User: A phenylalanine sits on a strand at this site, near helices that mix charged and hydrophobic side chains. The target is dihydroneopterin aldolase from Gallionellaceae, and the binder is an antibody Fv.

Target: MPHVQRHEGIKLFAIIGVYEWEREAVRPLVFDVQLASERPLDLDRVEVAGRLSDWLIPCRYRLLEAQAEYLAQCMFRHWACSRVVLGIEKPGALGELARVGIRIARTR

Starting Fv: VH: QVQLVQSGAEVKKPGASVKVSCKAFGYTFTEYIIHWVRQAPGQGLEWVGWIYPEKGITNYAQKFQGRVTMTRDTSISTAYMELSRLRSDDTAVYYCARFDSAKLKIDIWGQGTMVTVSS VL: DIQMTQSPSSVSASVGDRVTIACRASESIEFGVNWYQQRPGKAPQLLIYAASRLQSGVPSRFSGSGSGTDFTLTINSLQPEDFATYYCQQANVPFVTFGGGTKLEIK

The predicted pose of the binder on its target:
Amino acid sequence: MPHVQRHEGIKLFAIIGVYEWEREAVRPLVFDVQLASERPLDLDRVEVAGRLSDWLIPCRYRLLEAQAEYLAQCMFRHWACSRVVLGIEKPGALGELARVGIRIARTR
Amino acid sequence: QVQLVQSGAEVKKPGASVKVSCKAFGYTFTEYIIHWVRQAPGQGLEWVGWIYPEKGITNYAQKFQGRVTMTRDTSISTAYMELSRLRSDDTAVYYCARFDSAKLKIDIWGQGTMVTVSS
Amino acid sequence: DIQMTQSPSSVSASVGDRVTIACRASESIEFGVNWYQQRPGKAPQLLIYAASRLQSGVPSRFSGSGSGTDFTLTINSLQPEDFATYYCQQANVPFVTFGGGTKLEIK
């Protein structure tokens, strides 16, 4: 049976440009990460958060779907995982009543 | 022996510019963000900005937008901070510091560069 | 836009004392704060990261604790070399915020 670890509710502040004139805005994002692997991965939550933050630095994707796909591929390159479930949410976007988010699952 | 070594002290007149260098030793320079932090005499630490050397991507504190430029030369593992239109209240020690993103910490500091701005 | 408030601004203590320094964030910080020691005339040095994790080479008399908005640095059995200024720091890639500092002086 594969080893599964979960790191849910990781809040990071990232620069995400939907439009060029808005690309310098700092925006909160909430990440849910689930990793499956053949061998145990002993990743702590600080390391997961730090790697996500680092991978976001060069990101210029307009859509959360493209962002999530990119990050899943970064995880496959960096960690010996066989499956990734990634959720990304923009809390408080368009007021408190609307939540904008995506969830993807990818297998190596 | 991981370390950051900065250029020497500088004395400048108001309106001039200064460029401080920060050379990295003992690690892969392009893999770590470099922060710049200053400290005026008798004061606390003030963040100026950071550079991601691999891509040359920068982010500056709002207070310094338009006056600071951070660059790097990856062939000599060196980061630079240039501050223009200097004022007397820019007198400070300027530090470069390495950020370890895997642990969300600043773990290595340069020795500091004193910049004195006086008429 | 997270602000960090340290208290006290200064404290006098004797060798062997136990000293606690507080740091409060304006917003909840999941990964806590980092703590730095700065001796006079020297660059800061990392002591504690992620609220409570001891940096390699730092003596075990230093410890950190806290979560959410309230964090503390504790020095057990104060030594002569511990008289310095201490800063807390919230680290995030887009920006970095330091507390105002706490000066620890020998009594």
């Amino acid at each position: 049976m594969p080893h599964v670890q979960r790191h849910e509710g990781i809040k990071l502040f990232a620069i995400i440009g939907v439009y060029e004139w808005e690309r310098e805005a700092v925006r909160p994002l909430v990440f849910d990460v689930q990793l499956a692997s053949e061998r145990p991965l002993d990743l702590d939550r600080v390391e997961v958060a730090g790697r996500l933050s680092d991978w976001l630095i060069p990101c210029r994707y307009r859509l959360l779907e493209a962002q999530a796909e990119y990050l899943a591929q970064c995880m496959f390159r960096h960690w010996a995982c066989s499956r990734v479930v990634l959720g990304i949410e923009k809390p408080g976007a368009l007021g408190e009543l609307a939540r904008v988010g995506i969830r993807i699952a990818r297998t190596r | 022996q991981v370390q950051l070594v900065q250029s020497g002290a500088e004395v400048k007149k108001p309106g001039a510019s200064v460029k401080v260098s920060c050379k990295a030793f003992g690690y892969t320079f392009t893999e770590y963000i470099i922060h710049w932090v200053r400290q005026a005499p008798g004061q606390g630490l003030e963040w100026v900005g950071w550079i991601y050397p691999e891509k040359g991507i920068t982010n500056y504190a709002q207070k310094f937008q338009g006056r600071v430029t951070m660059t790097r030369d990856t062939s000599i593992s060196t980061a630079y901070m240039e501050l223009s239109r200097l004022r007397s209240d820019d007198t400070a020690v300027y530090y470069c510091a390495r950020f370890d993103s895997a642990k969300l910490k600043i773990d290595i500091w340069g020795q500091g560069t004193m910049v004195t701005v006086s008429s | 836009d997270i602000q960090m408030t340290q208290s006290p601004s200064s404290v006098s203590a004797s060798v062997g004392d136990r000293v606690t320094i507080a740091c409060r964030a304006s917003e909840s910080i999941e990964f806590g704060v980092n703590w730095y020691q700065q001796r006079p005339g020297k660059a800061p040095q990392l002591l504690i990261y992620a609220a409570s994790r001891l940096q390699s080479g730092v003596p075990s008399r230093f410890s950190g604790s806290g979560s959410g908005t309230d964090f503390t640095l504790t020095i057990n059995s104060l030594q002569p070399e511990d008289f310095a200024t201490y800063y807390c720091q919230q680290a995030n890639v887009p920006f970095v915020t330091f507390g105002g500092g706490t000066k620890l002086e020998i009594k």

How should I read the variants?

Model: Every structure and every effect on binding here is computed rather than measured. Each variant is compared with the parent, the best design so far. HC and LC mark the binder's heavy and light chains, each numbered sequentially; residues without either label are the target's.

User: What does HC p.Leu104Ile do in CDR-H3?

Model: It is predicted to be neutral, so the parent stays. Leucine and its isomer both rest against helical Val46 and Gly50, which suggests that either shape fits. Elsewhere, LC Phe95 reaches Val26 and LC Val93 leaves Ser53.

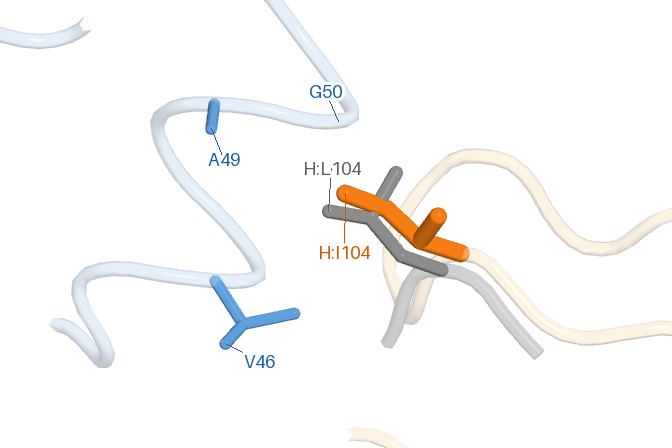
HC p.Leu104Ile, with the old side chain gray, the new one orange, and target Val46, Ala49 and Gly50 blue. The close-ups each come from a single predicted structure, whose polar contacts are dashed; the text counts only contacts that most of the models share.

User: And HC p.Ala102Val, in the same loop?

Model: This replacement is predicted to be harmful and is dropped. Alanine only grazes Val46, Glu47 and Arg51, and with valine the Fv cannot be placed reliably. A branched side chain may crowd the helix.

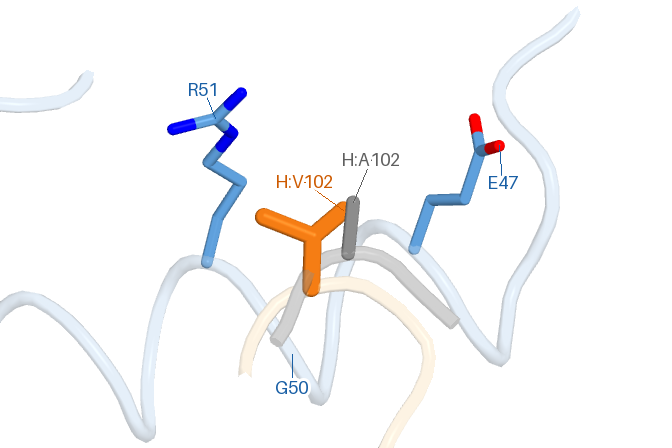
HC p.Ala102Val beside Glu47, Gly50 and Arg51.

User: What about HC p.Leu104Thr?

Model: Threonine is predicted to be severely damaging. Leucine lies against Val46 and Gly50, whereas this variant has no dependable pose. Since isoleucine branches similarly and is tolerated, the likely problem is threonine's polarity or smaller size.

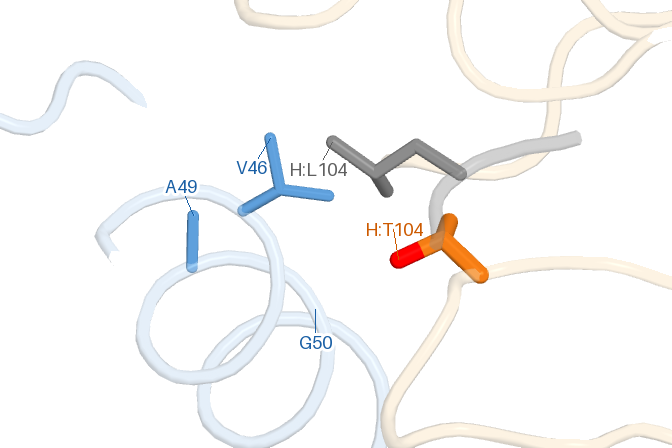
HC p.Leu104Thr beside Val46, Ala49 and Gly50.

User: How does LC p.Val93Ser fare in CDR-L3?

Model: It is predicted to be highly beneficial, and the variant becomes the parent. Valine sits against Ser53, while serine only brushes Phe13 and Val26. LC Phe95 gains contact with Val26, and LC Asn92 stops packing against Phe13. A small polar residue may let the loop settle better, though the contacts alone do not explain so large a gain.

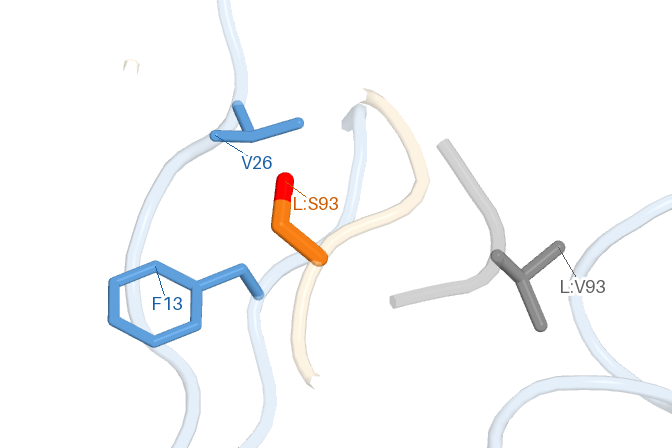
LC p.Val93Ser near Phe13 and Val26, with the old binder overlaid on the new pose.

User: What follows from HC p.Lys103Ala in CDR-H3?

Model: Alanine is predicted to be helpful and is carried forward. Both side chains merely skim Val46, so the changes appear elsewhere: HC Ala102 meets Glu47, LC Phe31 meets Leu12, and LC Pro94 meets Ala14. Removing a long, charged side chain with no salt bridge to the target perhaps allows a closer fit.

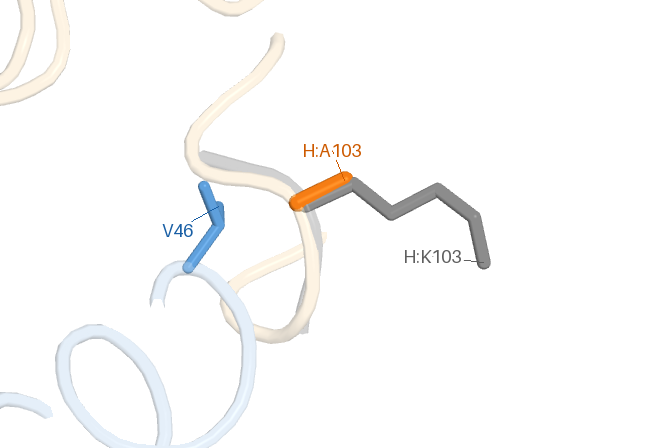
HC p.Lys103Ala next to Val46.

User: And HC p.Tyr52Lys in CDR-H2?

Model: That is predicted to be advantageous, and it joins the parent. Tyrosine leans on Ile57 and Pro58; lysine keeps the Ile57 contact and adds a salt bridge to Asp54. Its hydrocarbon stem and charged tip plausibly suit this mixed helix surface.

HC Ser101 also gains a hydrogen bond to Asp54, LC Ser28 a backbone hydrogen bond to Lys11, and LC Ala50 contact with Val46. In exchange, HC Ala102 loses its packing against Glu47, HC Leu104 leaves Val46, and LC Glu30 loses a hydrogen bond to the Lys11 backbone.

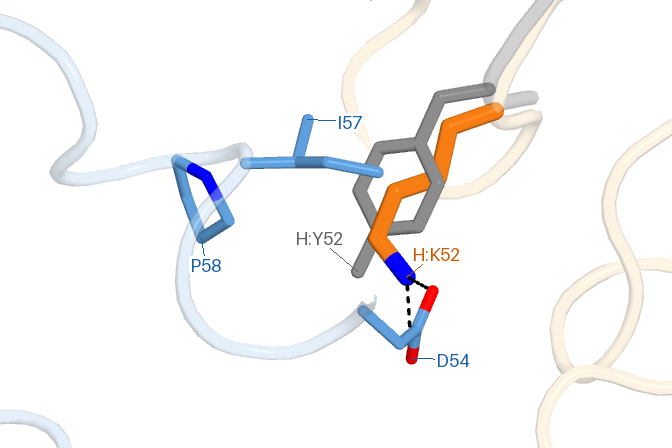
HC p.Tyr52Lys with Asp54, Ile57 and Pro58.

User: What happens with LC p.Phe31Gln in CDR-L1?

Model: Glutamine is predicted to be strongly deleterious, so phenylalanine stays. The ring nestles among Ile10, Arg45, Val46 and Ala49, spanning strand and helix. No reliable pose emerges with glutamine, probably because a flexible amide covers that largely nonpolar patch poorly.

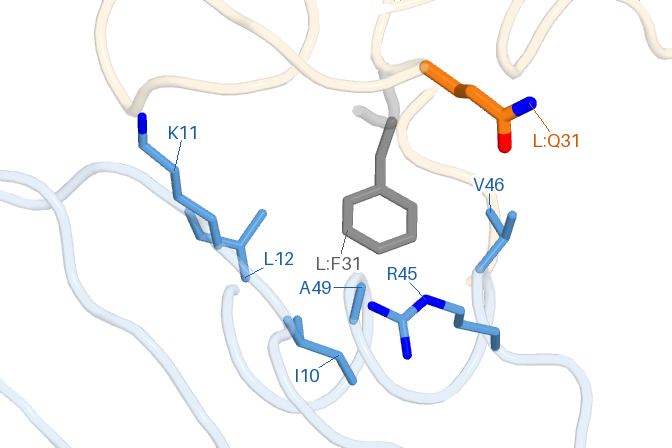
LC p.Phe31Gln overlaid on the parent's pose, with Ile10, Lys11, Leu12, Arg45, Val46 and Ala49.

User: How about HC p.Ala102Ser?

Model: Serine is predicted to be harmless but no improvement, and alanine remains. In the parent, alanine's backbone hydrogen bonds to that of Glu47; serine makes only glancing contact with Val46, Glu47 and Arg51. Its small size may be why it fits.

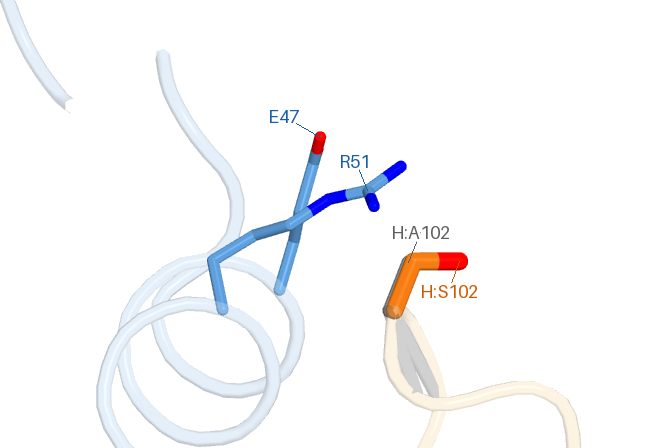
HC p.Ala102Ser beside Glu47 and Arg51.

User: What does LC p.Glu30Gln do in CDR-L1?

Model: It is predicted to be very harmful and is not kept. Glutamate forms a salt bridge with Arg45, and the glutamine variant's placement is uncertain. The two side chains are nearly the same shape, which points to the lost charge.

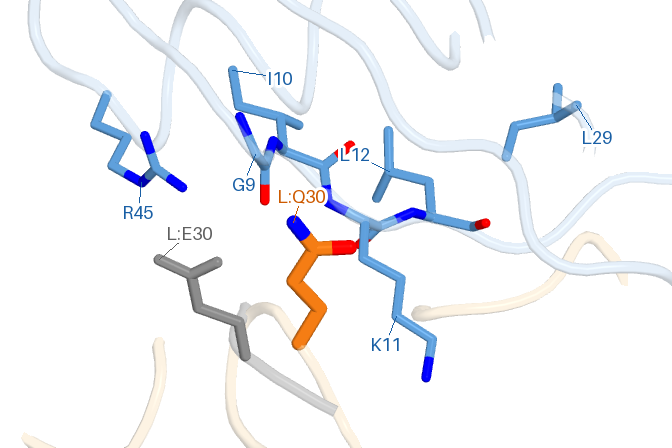
LC p.Glu30Gln overlaid on the parent's pose, near Ile10, Lys11, Leu12 and Arg45.

User: And LC p.Arg53His in CDR-L2?

Model: The parent stands, as histidine is predicted to be highly damaging. Arginine makes a salt bridge with Asp44 and lies along Val46; histidine, shorter and mostly uncharged, holds no lasting contact. LC Glu30 regains its bond to the Lys11 backbone, but HC Lys52 and HC Ile57 both leave target Ile57, and HC Ser101 loses its bond to Asp54. The arginine may therefore steady the wider interface.

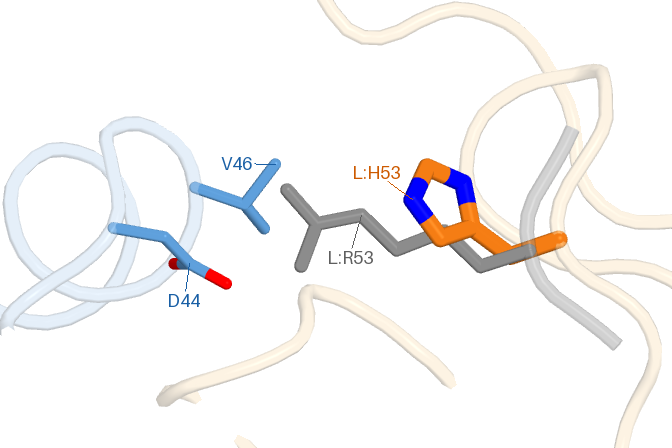
LC p.Arg53His with Asp44 and Val46.

User: What about LC p.Arg53Phe?

Model: This variant is predicted to be strongly deleterious and is set aside. The Fv adopts a different pose, with the ring against Phe13 and Val26 instead of Asp44 and Val46. That hydrophobic contact apparently cannot make up for the salt bridge.

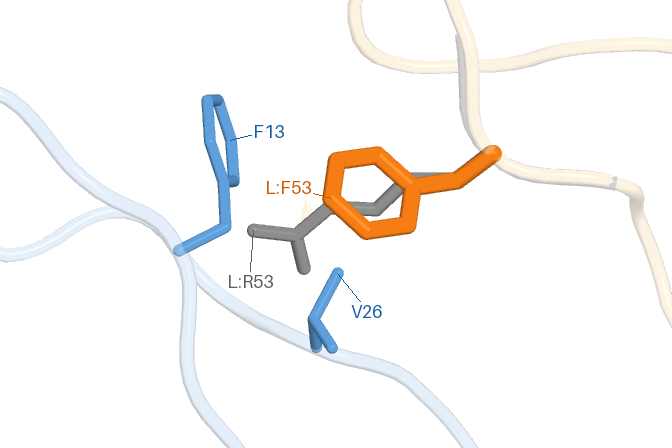
LC p.Arg53Phe near Phe13 and Val26, with the old binder overlaid on the new pose.

User: How does HC p.Ala102Phe compare?

Model: Phenylalanine is predicted to be very harmful, so alanine is retained. The backbone bond with Glu47 survives and the ring reaches Arg51, but HC Ser101 loses its hydrogen bond to Asp54 and LC Pro94 parts from Ala14. Taken with valine and serine, this suggests that only a small residue sits comfortably here.

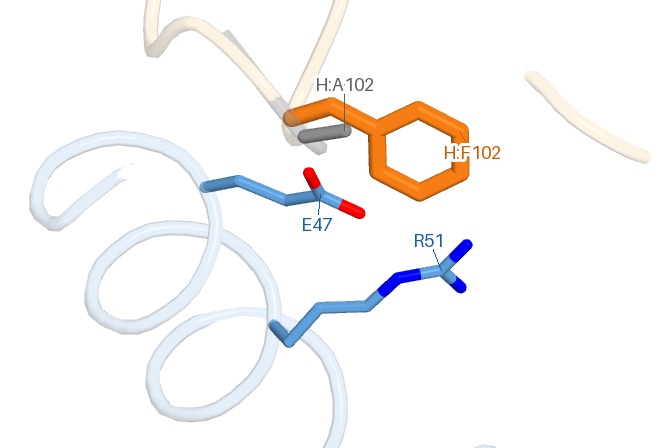
HC p.Ala102Phe beside Glu47 and Arg51.

User: What comes of LC p.Asn92Tyr in CDR-L3?

Model: It is predicted to be severely damaging and is dropped. Asparagine shares a backbone-to-backbone hydrogen bond with Phe13. Tyrosine instead bonds to the Lys11 backbone and presses against Lys11 and Phe13.

HC Lys52 gains a bond to the Asp54 backbone and HC Leu104 returns to Val46. However, the bonds from LC Ser28 to Lys11 and HC Ser101 to Asp54 disappear, and LC Ala50 leaves Val46. The bulky ring may disturb the backbone pairing along the strand.

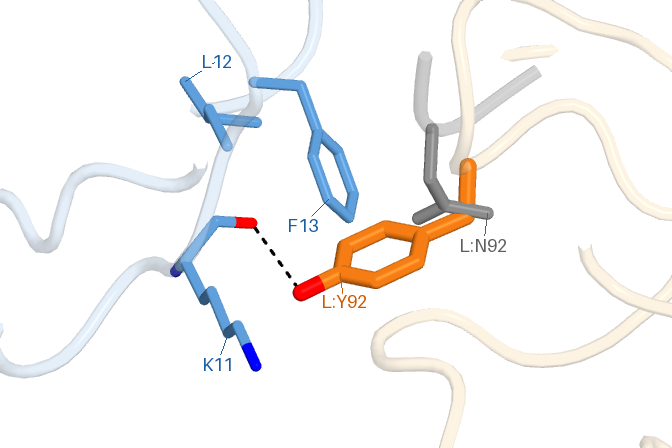
LC p.Asn92Tyr with Lys11, Leu12 and Phe13.

User: And LC p.Phe31His?

Model: Histidine is predicted to be highly deleterious, leaving the parent unchanged. Phenylalanine's seat among Ile10, Arg45, Val46 and Ala49 gives way to an uncertain pose. As with glutamine, polarity is a likely cause; a ring alone seems insufficient.

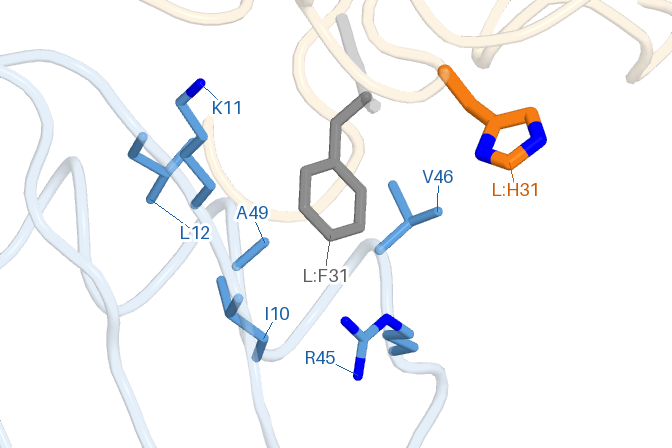
LC p.Phe31His overlaid on the parent's pose, with Ile10, Lys11, Leu12, Arg45, Val46 and Ala49.

User: What does LC p.Arg53Asn do?

Model: Arginine stays, because asparagine is predicted to be very harmful. The parent engages Asp44 and Val46 here, while the variant finds no trustworthy placement. Like histidine and phenylalanine, asparagine lacks the reach and steady positive charge that Asp44 appears to need.

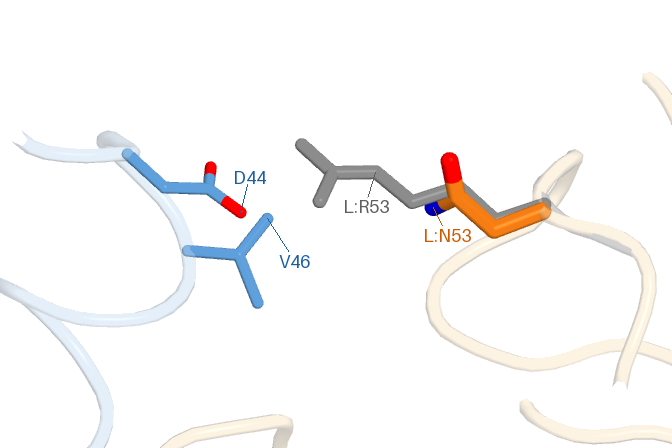
LC p.Arg53Asn overlaid on the parent's pose, with Asp44 and Val46.

User: Which design comes out best overall?

Model: The one carrying LC p.Val93Ser, HC p.Lys103Ala and HC p.Tyr52Lys. Together they are predicted to be highly advantageous over the start, and the interface is modelled with confidence.

Its sequence: VH: QVQLVQSGAEVKKPGASVKVSCKAFGYTFTEYIIHWVRQAPGQGLEWVGWIKPEKGITNYAQKFQGRVTMTRDTSISTAYMELSRLRSDDTAVYYCARFDSAALKIDIWGQGTMVTVSS VL: DIQMTQSPSSVSASVGDRVTIACRASESIEFGVNWYQQRPGKAPQLLIYAASRLQSGVPSRFSGSGSGTDFTLTINSLQPEDFATYYCQQANSPFVTFGGGTKLEIK

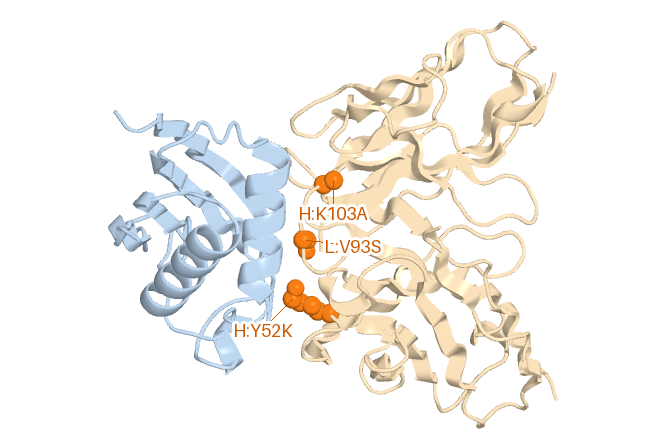
The whole final complex, with the target pale blue, the binder pale orange, and side chains that differ from the start as orange spheres.

User: What does this target want from a binder?

Model: The predictions favor a hydrophobic ring at LC 31, between strand and helix, supported by three charge pairs: LC Glu30 with Arg45, LC Arg53 with Asp44, and HC Lys52 with Asp54. Along the strand, the favored design makes backbone hydrogen bonds from LC Ser28 to Lys11 and LC Asn92 to Phe13. LC Pro94 and LC Phe95 cover Ile15 and Val26, and HC Trp50 and HC Ile57 cover target Ile57, though no variant tests those four binder positions.

The predictions also favor leucine or isoleucine at HC 104, and small residues at LC 93, HC 102 and HC 103. They argue against removing the charge at LC 30 or LC 53, putting polar side chains at LC 31 or HC 104, and adding bulk at HC 102 or LC 92, even where it brings new contacts.